Mutating a nanobody against a DNA repair methyltransferase

The target is methylated-DNA--protein-cysteine methyltransferase from Alphaproteobacteria, possibly a single domain of the protein. The site combines a strand and loop near its N-terminus with two helices and the C-terminal tail. Every structure and binding outcome here is computed, and none is measured in the laboratory.

Target sequence: MSQLSLHSPLGPLTLSEDEGAIVALDWGWGRDQSETPLLVRARDMLERYFDGEAENFDLPLAPFGTAYRQRVWSALRDIPYGSTTNYKKLAEIAGGSARSIGGAMATNPIPILIPCHRVLGSRGLGGYSGEGGLDDKEFLLGLEQQRHEA

Starting nanobody: QVQLVESGGGLVQAGGSLRLSCAASGRTFRTVFIGWFRQAPGKEREFVAAILWRAGDTYYADSVKGRFTISRDNAKNTVYLQMNSLKPEDTAVYYCAALHRVRGIDDPEKYAYWGQGTQVTVSS

Predicted structure:
Amino acid sequence: MSQLSLHSPLGPLTLSEDEGAIVALDWGWGRDQSETPLLVRARDMLERYFDGEAENFDLPLAPFGTAYRQRVWSALRDIPYGSTTNYKKLAEIAGGSARSIGGAMATNPIPILIPCHRVLGSRGLGGYSGEGGLDDKEFLLGLEQQRHEA
Amino acid sequence: QVQLVESGGGLVQAGGSLRLSCAASGRTFRTVFIGWFRQAPGKEREFVAAILWRAGDTYYADSVKGRFTISRDNAKNTVYLQMNSLKPEDTAVYYCAALHRVRGIDDPEKYAYWGQGTQVTVSS
Repeated sequence: MSQLSLHSPLGPLTLSEDEGAIVALDWGWGRDQSETPLLVRARDMLERYFDGEAENFDLPLAPFGTAYRQRVWSALRDIPYGSTTNYKKLAEIAGGSARSIGGAMATNPIPILIPCHRVLGSRGLGGYSGEGGLDDKEFLLGLEQQRHEA
Repeated sequence: QVQLVESGGGLVQAGGSLRLSCAASGRTFRTVFIGWFRQAPGKEREFVAAILWRAGDTYYADSVKGRFTISRDNAKNTVYLQMNSLKPEDTAVYYCAALHRVRGIDDPEKYAYWGQGTQVTVSS
């Protein structure tokens, strides 16, 4: 397993790779740093994303989880940059209920690249599993809405 | 689209302290870092310290580590530079600046927005 860290507006982040796929994104600066071709590509994409560029993160991802959770995370990857969906629509695609969708999103091992921040609750933002909670979700949504720079 | 206004500069004896403020206004959503730079007469601008605007992580030049502290007051959109144990070589115009990129915290050419500067003079 190899790691590479980067700075972001959300604080330091660490990407982890195993067997040619990204397996985790965690908050914090990692103890090991390895510039594998995949990790460098992923870091560069994230840096462009945080610089305000549209990125769909066409990267090999291998999140560890149950078969159901993997279906939810796969459905999340289909939500385009700058778009949102809700728990009901996601449940229609992946199966389950609002509660089981919430559980899958709370356990997302590769946040941002698997864009659970793009799923809204019925009365607003809903939850978010990132270290900064709803503040981080609000930031990510705002970034993707191309806040006017003029 | 980001306006930065420094304050708090002045004359102080060696060993003394000053606190600089940098009030940010305008469209700070894209701001990644607020940094402090300084420029002594005849010298280039030199990195002093930076703070992640949103996350609050801090970075310092070696020459000021342990003496200077950068911080942010979220309610006031203001970044502070607490300067302790001041030395005559700290004499300079101090600038705050905003970086809208995730790399280049110590490179003044990467900073898009700058304040007007505030003079700090440390007498022996």

Residues are numbered sequentially along each chain, without an antibody numbering scheme. All mutations are in the binder, and each mutant is compared with the baseline, the best design so far.

Q: Suppose Phe29→Ser/Arg54→Ile were introduced. In CDR1, Phe29 packs against target Phe139, Gly142 and Leu143. In CDR2, Arg54 touches target Phe139, hydrogen-bonds to the Asp135 backbone and forms a salt bridge with Asp136. What would happen to binding?

A: It would likely weaken. The mutant has no reliable docked position. Serine gives up hydrophobic bulk and isoleucine gives up charge, and either loss could be responsible.

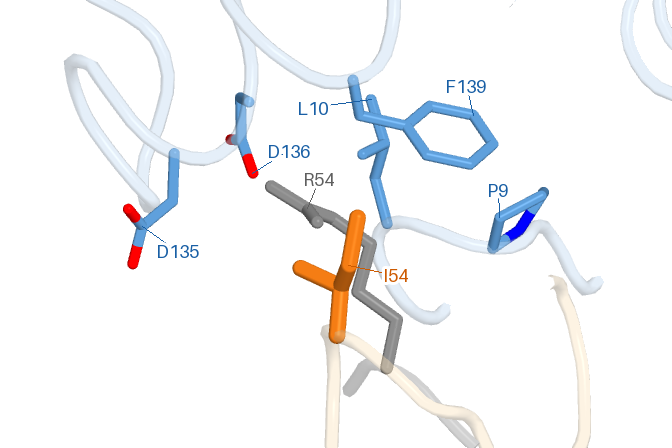
Arg54→Ile near target Asp135, Asp136 and Phe139, with the old side chain gray, the new one orange and target residues blue. Dashes in these pictures mark polar contacts in a single prediction; a bond that most other predictions lack is treated as absent in the text.

Q: Characterise the effect of Phe29→Ile alone, at the contact with target Phe139, Gly142 and Leu143.

A: Unfavourable: predicted binding suffers, and the placement becomes uncertain. Hydrophobicity alone seems insufficient, perhaps because a flat ring lies better against the helix surface that glycine leaves open.

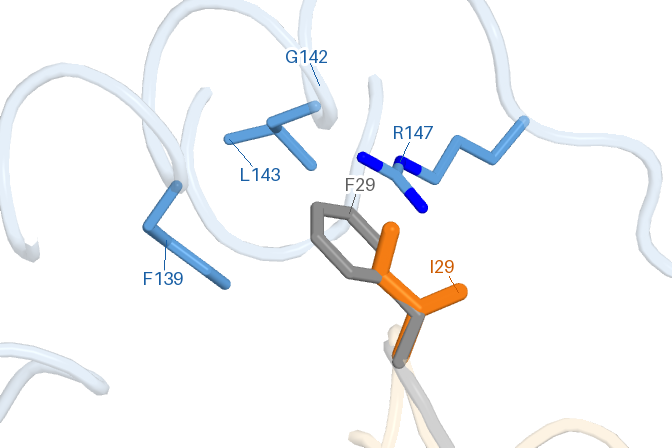
Phe29→Ile, laid onto the earlier design's pose, near target Phe139, Gly142 and Leu143.

Q: Would Arg54→Thr/Tyr59→Thr strengthen the grip? Arg54 reaches target Asp135, Asp136 and Phe139, while Tyr59 in CDR2 packs against and hydrogen-bonds to target His7.

A: No, the predicted grip weakens, with no dependable pose. Threonine is probably too short to stand in for these long side chains, though the two effects cannot be separated.

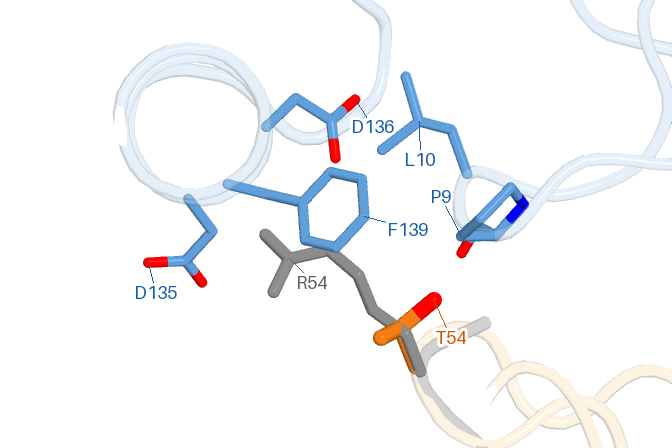
Arg54→Thr, laid onto the earlier design's pose, near target Asp135, Asp136 and Phe139.

Q: Is binding lower or higher after Arg27→Asn/Ala112→Ser? Arg27 in CDR1 grazes target His148, Glu149 and Ala150, and Ala112 in CDR3 has no consistent partner.

A: Higher, by prediction, so both mutations enter the baseline. Neither new residue keeps a steady hold on the target, but binder Asp57 now packs against target Pro12. The effect may be indirect, and the contacts do not show which mutation matters.

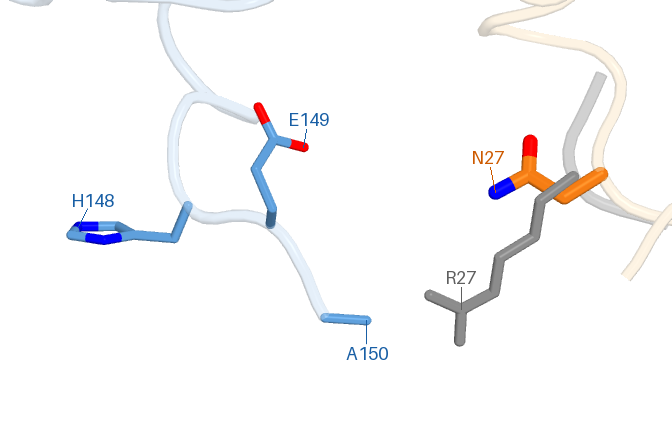
Arg27→Asn near target His148, Glu149 and Ala150.

Q: Suppose Phe33→Glu/Ala55→Gly were introduced. Phe33 in CDR1 rests on target His7, and Ala55 in CDR2 brushes target Pro9, Leu10 and Gly11. What would happen?

A: Binding would probably weaken sharply. No convincing complex emerges, and the baseline stands. Replacing a packed ring with a charge could be costly, as could loosening CDR2 with glycine.

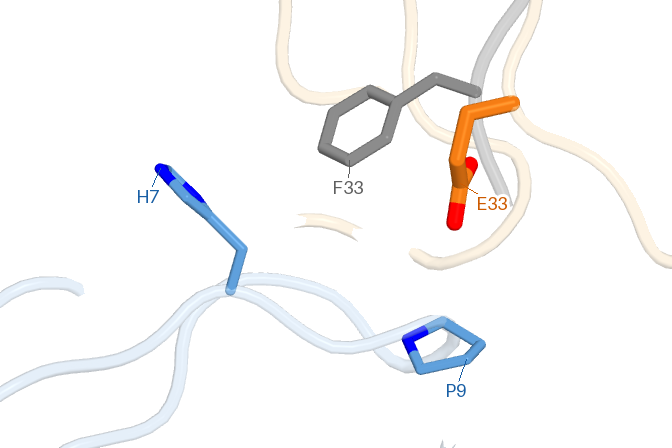
Phe33→Glu, laid onto the earlier design's pose, near target His7 and Pro9.

Q: Characterise the effect of Ala55→Asp alone, where alanine lightly meets target Pro9, Leu10 and Gly11.

A: Strongly unfavourable: modelled binding suffers and the pose is unresolved. This nonpolar stretch of loop probably offers a carboxylate nothing to compensate for the water it sheds.

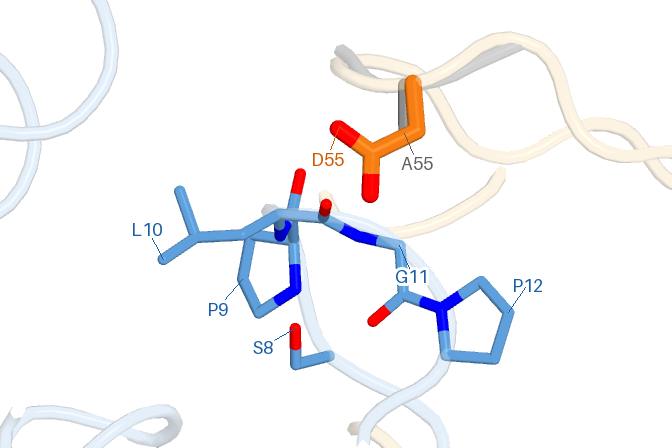
Ala55→Asp, laid onto the earlier design's pose, beside the target loop from Ser8 to Pro12.

Q: Would Phe29→His/Arg30→Lys strengthen the grip? Phe29 now touches target Phe139, Gly142, Leu143 and Gln146. Its neighbour Arg30 hydrogen-bonds to the target Asp51 backbone and pairs with Glu149.

A: No, the predicted grip is far weaker, without a trustworthy pose. Both swaps look conservative, but histidine is more polar than phenylalanine and lysine lacks arginine's broad hydrogen-bonding head. Either difference may matter.

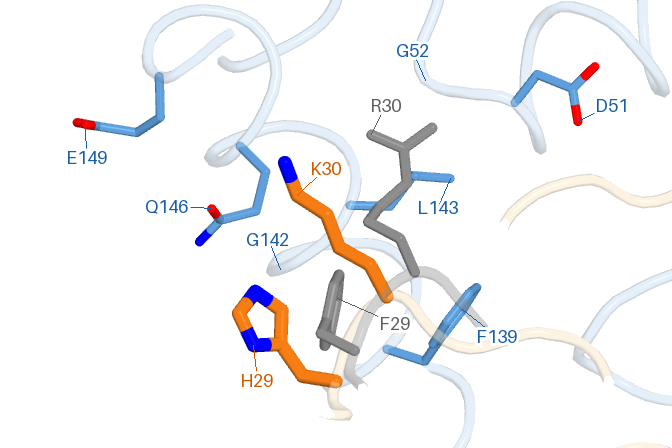
Phe29→His/Arg30→Lys near target Asp51, Phe139, Leu143 and Glu149.

Q: Is binding lower or higher after Val102→Pro? This CDR3 valine packs against target Glu47, and its backbone hydrogen-bonds to target Asp51.

A: Much lower, by prediction, with no settled docking. Proline lacks a backbone NH and constrains the loop, so it may spoil both the hydrogen bond and valine's fit.

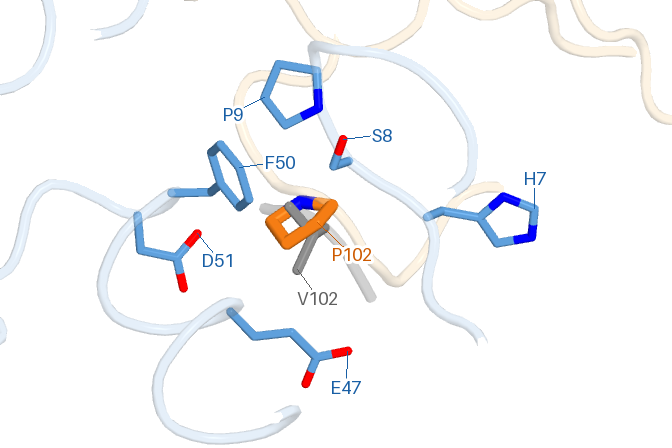
Val102→Pro near target Glu47, Phe50 and Asp51.

Q: Suppose Arg30→Tyr were introduced, replacing the partner of target Glu149 and the Asp51 backbone. What would happen?

A: Binding would likely weaken greatly, and the binder cannot be placed with confidence. A rigid, neutral ring is probably a poor substitute for arginine's reach and hydrogen bonding in these acidic surroundings.

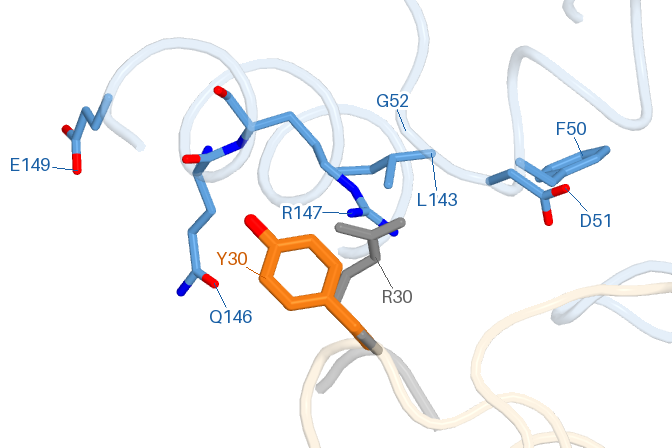
Arg30→Tyr near target Asp51, Leu143 and Glu149.

Q: Characterise the effect of Arg101→Ser in CDR3, where arginine packs against target Asp51.

A: Favourable: predicted binding improves, and Ser101 joins the baseline. Serine hydrogen-bonds to Asp51, binder Val102 gains target His7 and Ser8, and binder Ile105 also reaches His7. Arginine had formed no salt bridge despite its charge, and the smaller residue may let CDR3 sit closer.

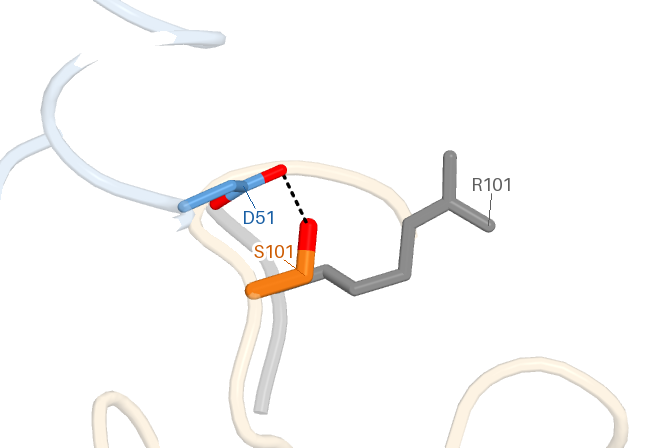
Arg101→Ser beside target Asp51.

Q: Would Tyr59→Ser/Val102→Phe strengthen the grip? Tyr59 holds target His7, while Val102 now lies among target His7, Ser8, Pro9 and Glu47 and keeps its backbone bond to Asp51.

A: No, the modelled grip weakens severely and no clear pose remains. Serine may fall short of His7, phenylalanine may crowd valine's niche, or both.

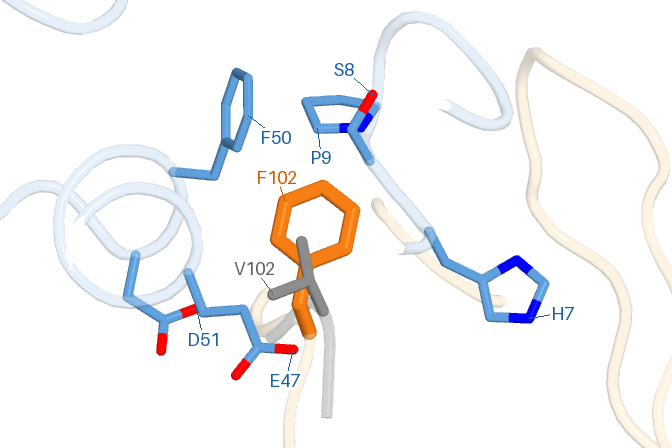
Val102→Phe among target His7, Ser8, Pro9, Glu47, Phe50 and Asp51.

Q: Is binding lower or higher after Val32→Leu, at a CDR1 contact with target Pro9?

A: Far lower, by prediction, and the docking is unreliable. Leucine is only slightly larger but branches differently, which suggests a close fit that depends on shape.

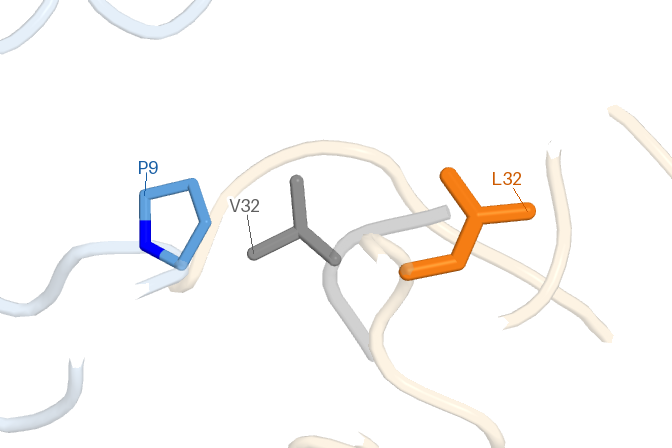
Val32→Leu, laid onto the earlier design's pose, beside target Pro9.

Q: Suppose Val102→Lys were introduced, where valine meets target His7, Ser8, Pro9, Glu47 and Asp51. What would happen?

A: Binding would probably weaken a great deal, with no credible pose. Despite the nearby acids, a long charged chain seems ill suited to this enclosed spot. Together with the proline and phenylalanine mutants, this points to a need for valine's compact shape and ordinary backbone.

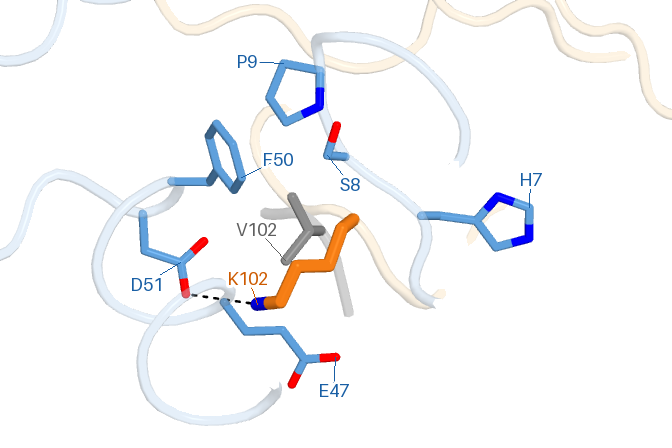
Val102→Lys among target His7, Ser8, Pro9, Glu47, Phe50 and Asp51.

Q: Characterise the effect of Phe29→Tyr/Ser101→Gly. Phe29 covers target Phe139, Gly142 and Leu143, and Ser101 hydrogen-bonds to target Asp51.

A: Very unfavourable: computed binding suffers and the placement is doubtful. The mutant adds a hydroxyl at a hydrophobic patch and removes one beside Asp51, and either could explain the result.

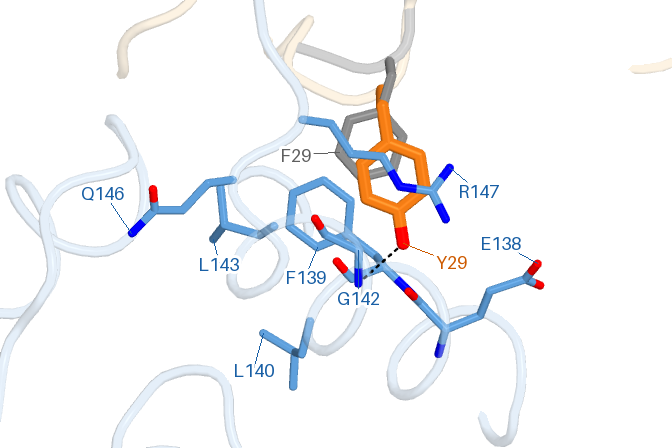
Phe29→Tyr near target Phe139, Gly142 and Leu143.

Q: Would Phe29→Ser/Ser101→Arg strengthen the grip? These positions currently supply the packing on target Phe139, Gly142 and Leu143 and a hydrogen bond to target Asp51.

A: No, the predicted grip is much weaker, with no firm pose. Restoring arginine reverses an earlier gain, and losing the ring probably adds to the cost.

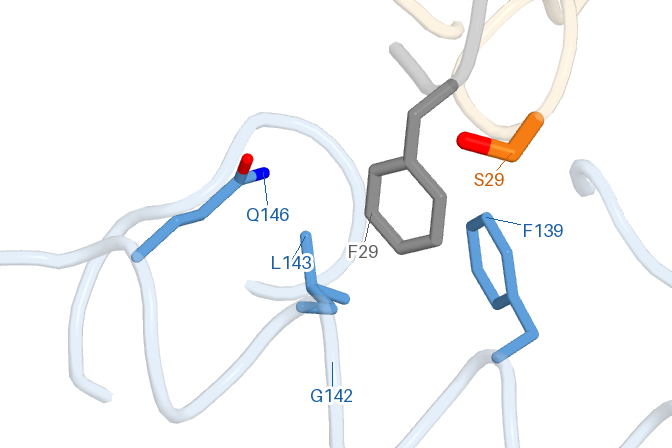
Phe29→Ser near target Phe139, Gly142, Leu143 and Gln146.

Q: Is binding lower or higher after Leu52→Asp/Ser101→Thr? Leu52 in CDR2 packs against target Gly11, and Ser101 bonds to target Asp51.

A: Much lower, by prediction, and the complex is poorly defined. Aspartate may bury a charge against the target loop, or threonine's extra methyl may crowd Asp51.

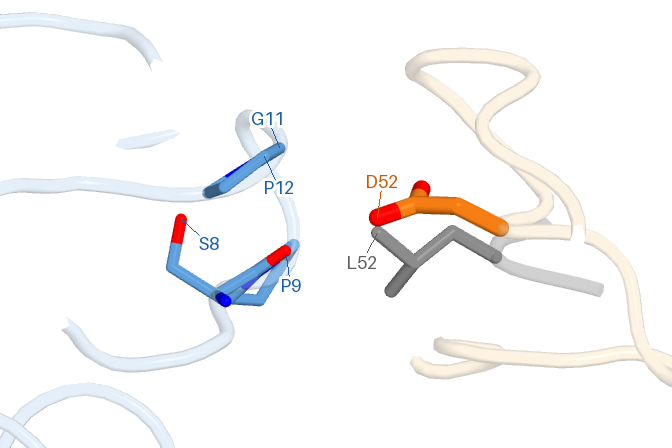
Leu52→Asp near target Ser8, Pro9, Gly11 and Pro12.

Q: Suppose Leu52→Asn were introduced alone, at the contact with target Gly11. What would happen?

A: Binding would likely improve greatly, and this mutant becomes the baseline. Asn52 hydrogen-bonds to the backbone of target Ser8, and binder Ala55 packs against target Leu10. A neutral amide can donate a hydrogen bond where leucine and charged aspartate cannot, which plausibly suits the loop's exposed backbone.

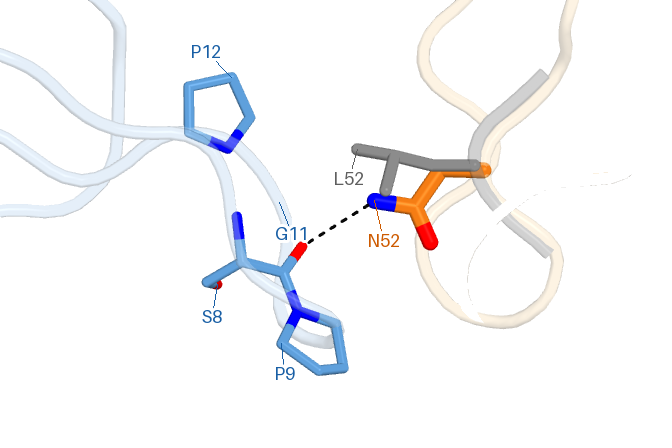
Leu52→Asn near target Ser8, Pro9, Gly11 and Pro12.

The best design overall carries Arg27→Asn/Leu52→Asn/Arg101→Ser/Ala112→Ser. Its interface is modelled with confidence, and its predicted binding is far better than the starting nanobody's.

Final sequence: QVQLVESGGGLVQAGGSLRLSCAASGNTFRTVFIGWFRQAPGKEREFVAAINWRAGDTYYADSVKGRFTISRDNAKNTVYLQMNSLKPEDTAVYYCAALHSVRGIDDPEKYSYWGQGTQVTVSS

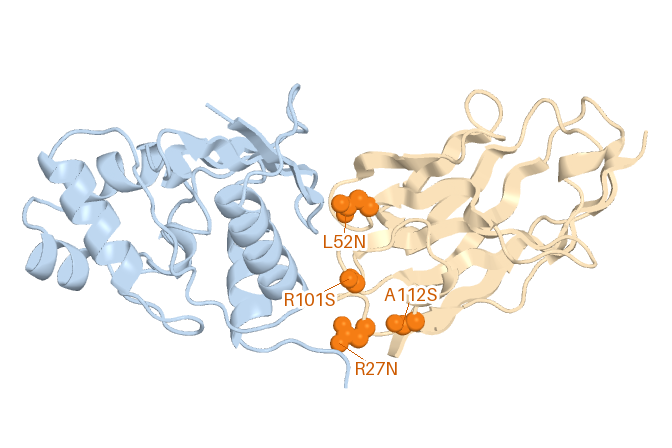
The whole final complex, with the target pale blue, the binder pale orange and side chains that differ from the start as orange spheres.

Along the target loop from His7 to Pro12, the predictions favour a close fit: a neutral amide at binder position 52 for the Ser8 backbone, valine at 32 against Pro9 and alanine at 55 against Leu10. Binder Phe33, Tyr59 and Ile105 gather at target His7, though none is tested alone.

At target Glu47 and Asp51, they favour a small hydrogen-bonding serine at binder position 101 and a compact valine at 102, with binder Arg103 supplying the salt bridges. At target Phe139, Gly142 and Leu143, they favour phenylalanine at 29. Arginine is preferred at 30, where it bonds to the target Asp51 backbone. Binder Arg54, changed only in pairs, ends up packing against target Pro9 and Phe139.

The predictions argue against acidic side chains facing the target's N-terminal loop, extra bulk at binder positions 32, 101 and 102, proline at 102, and giving up the ring at 29 or the arginine at 30.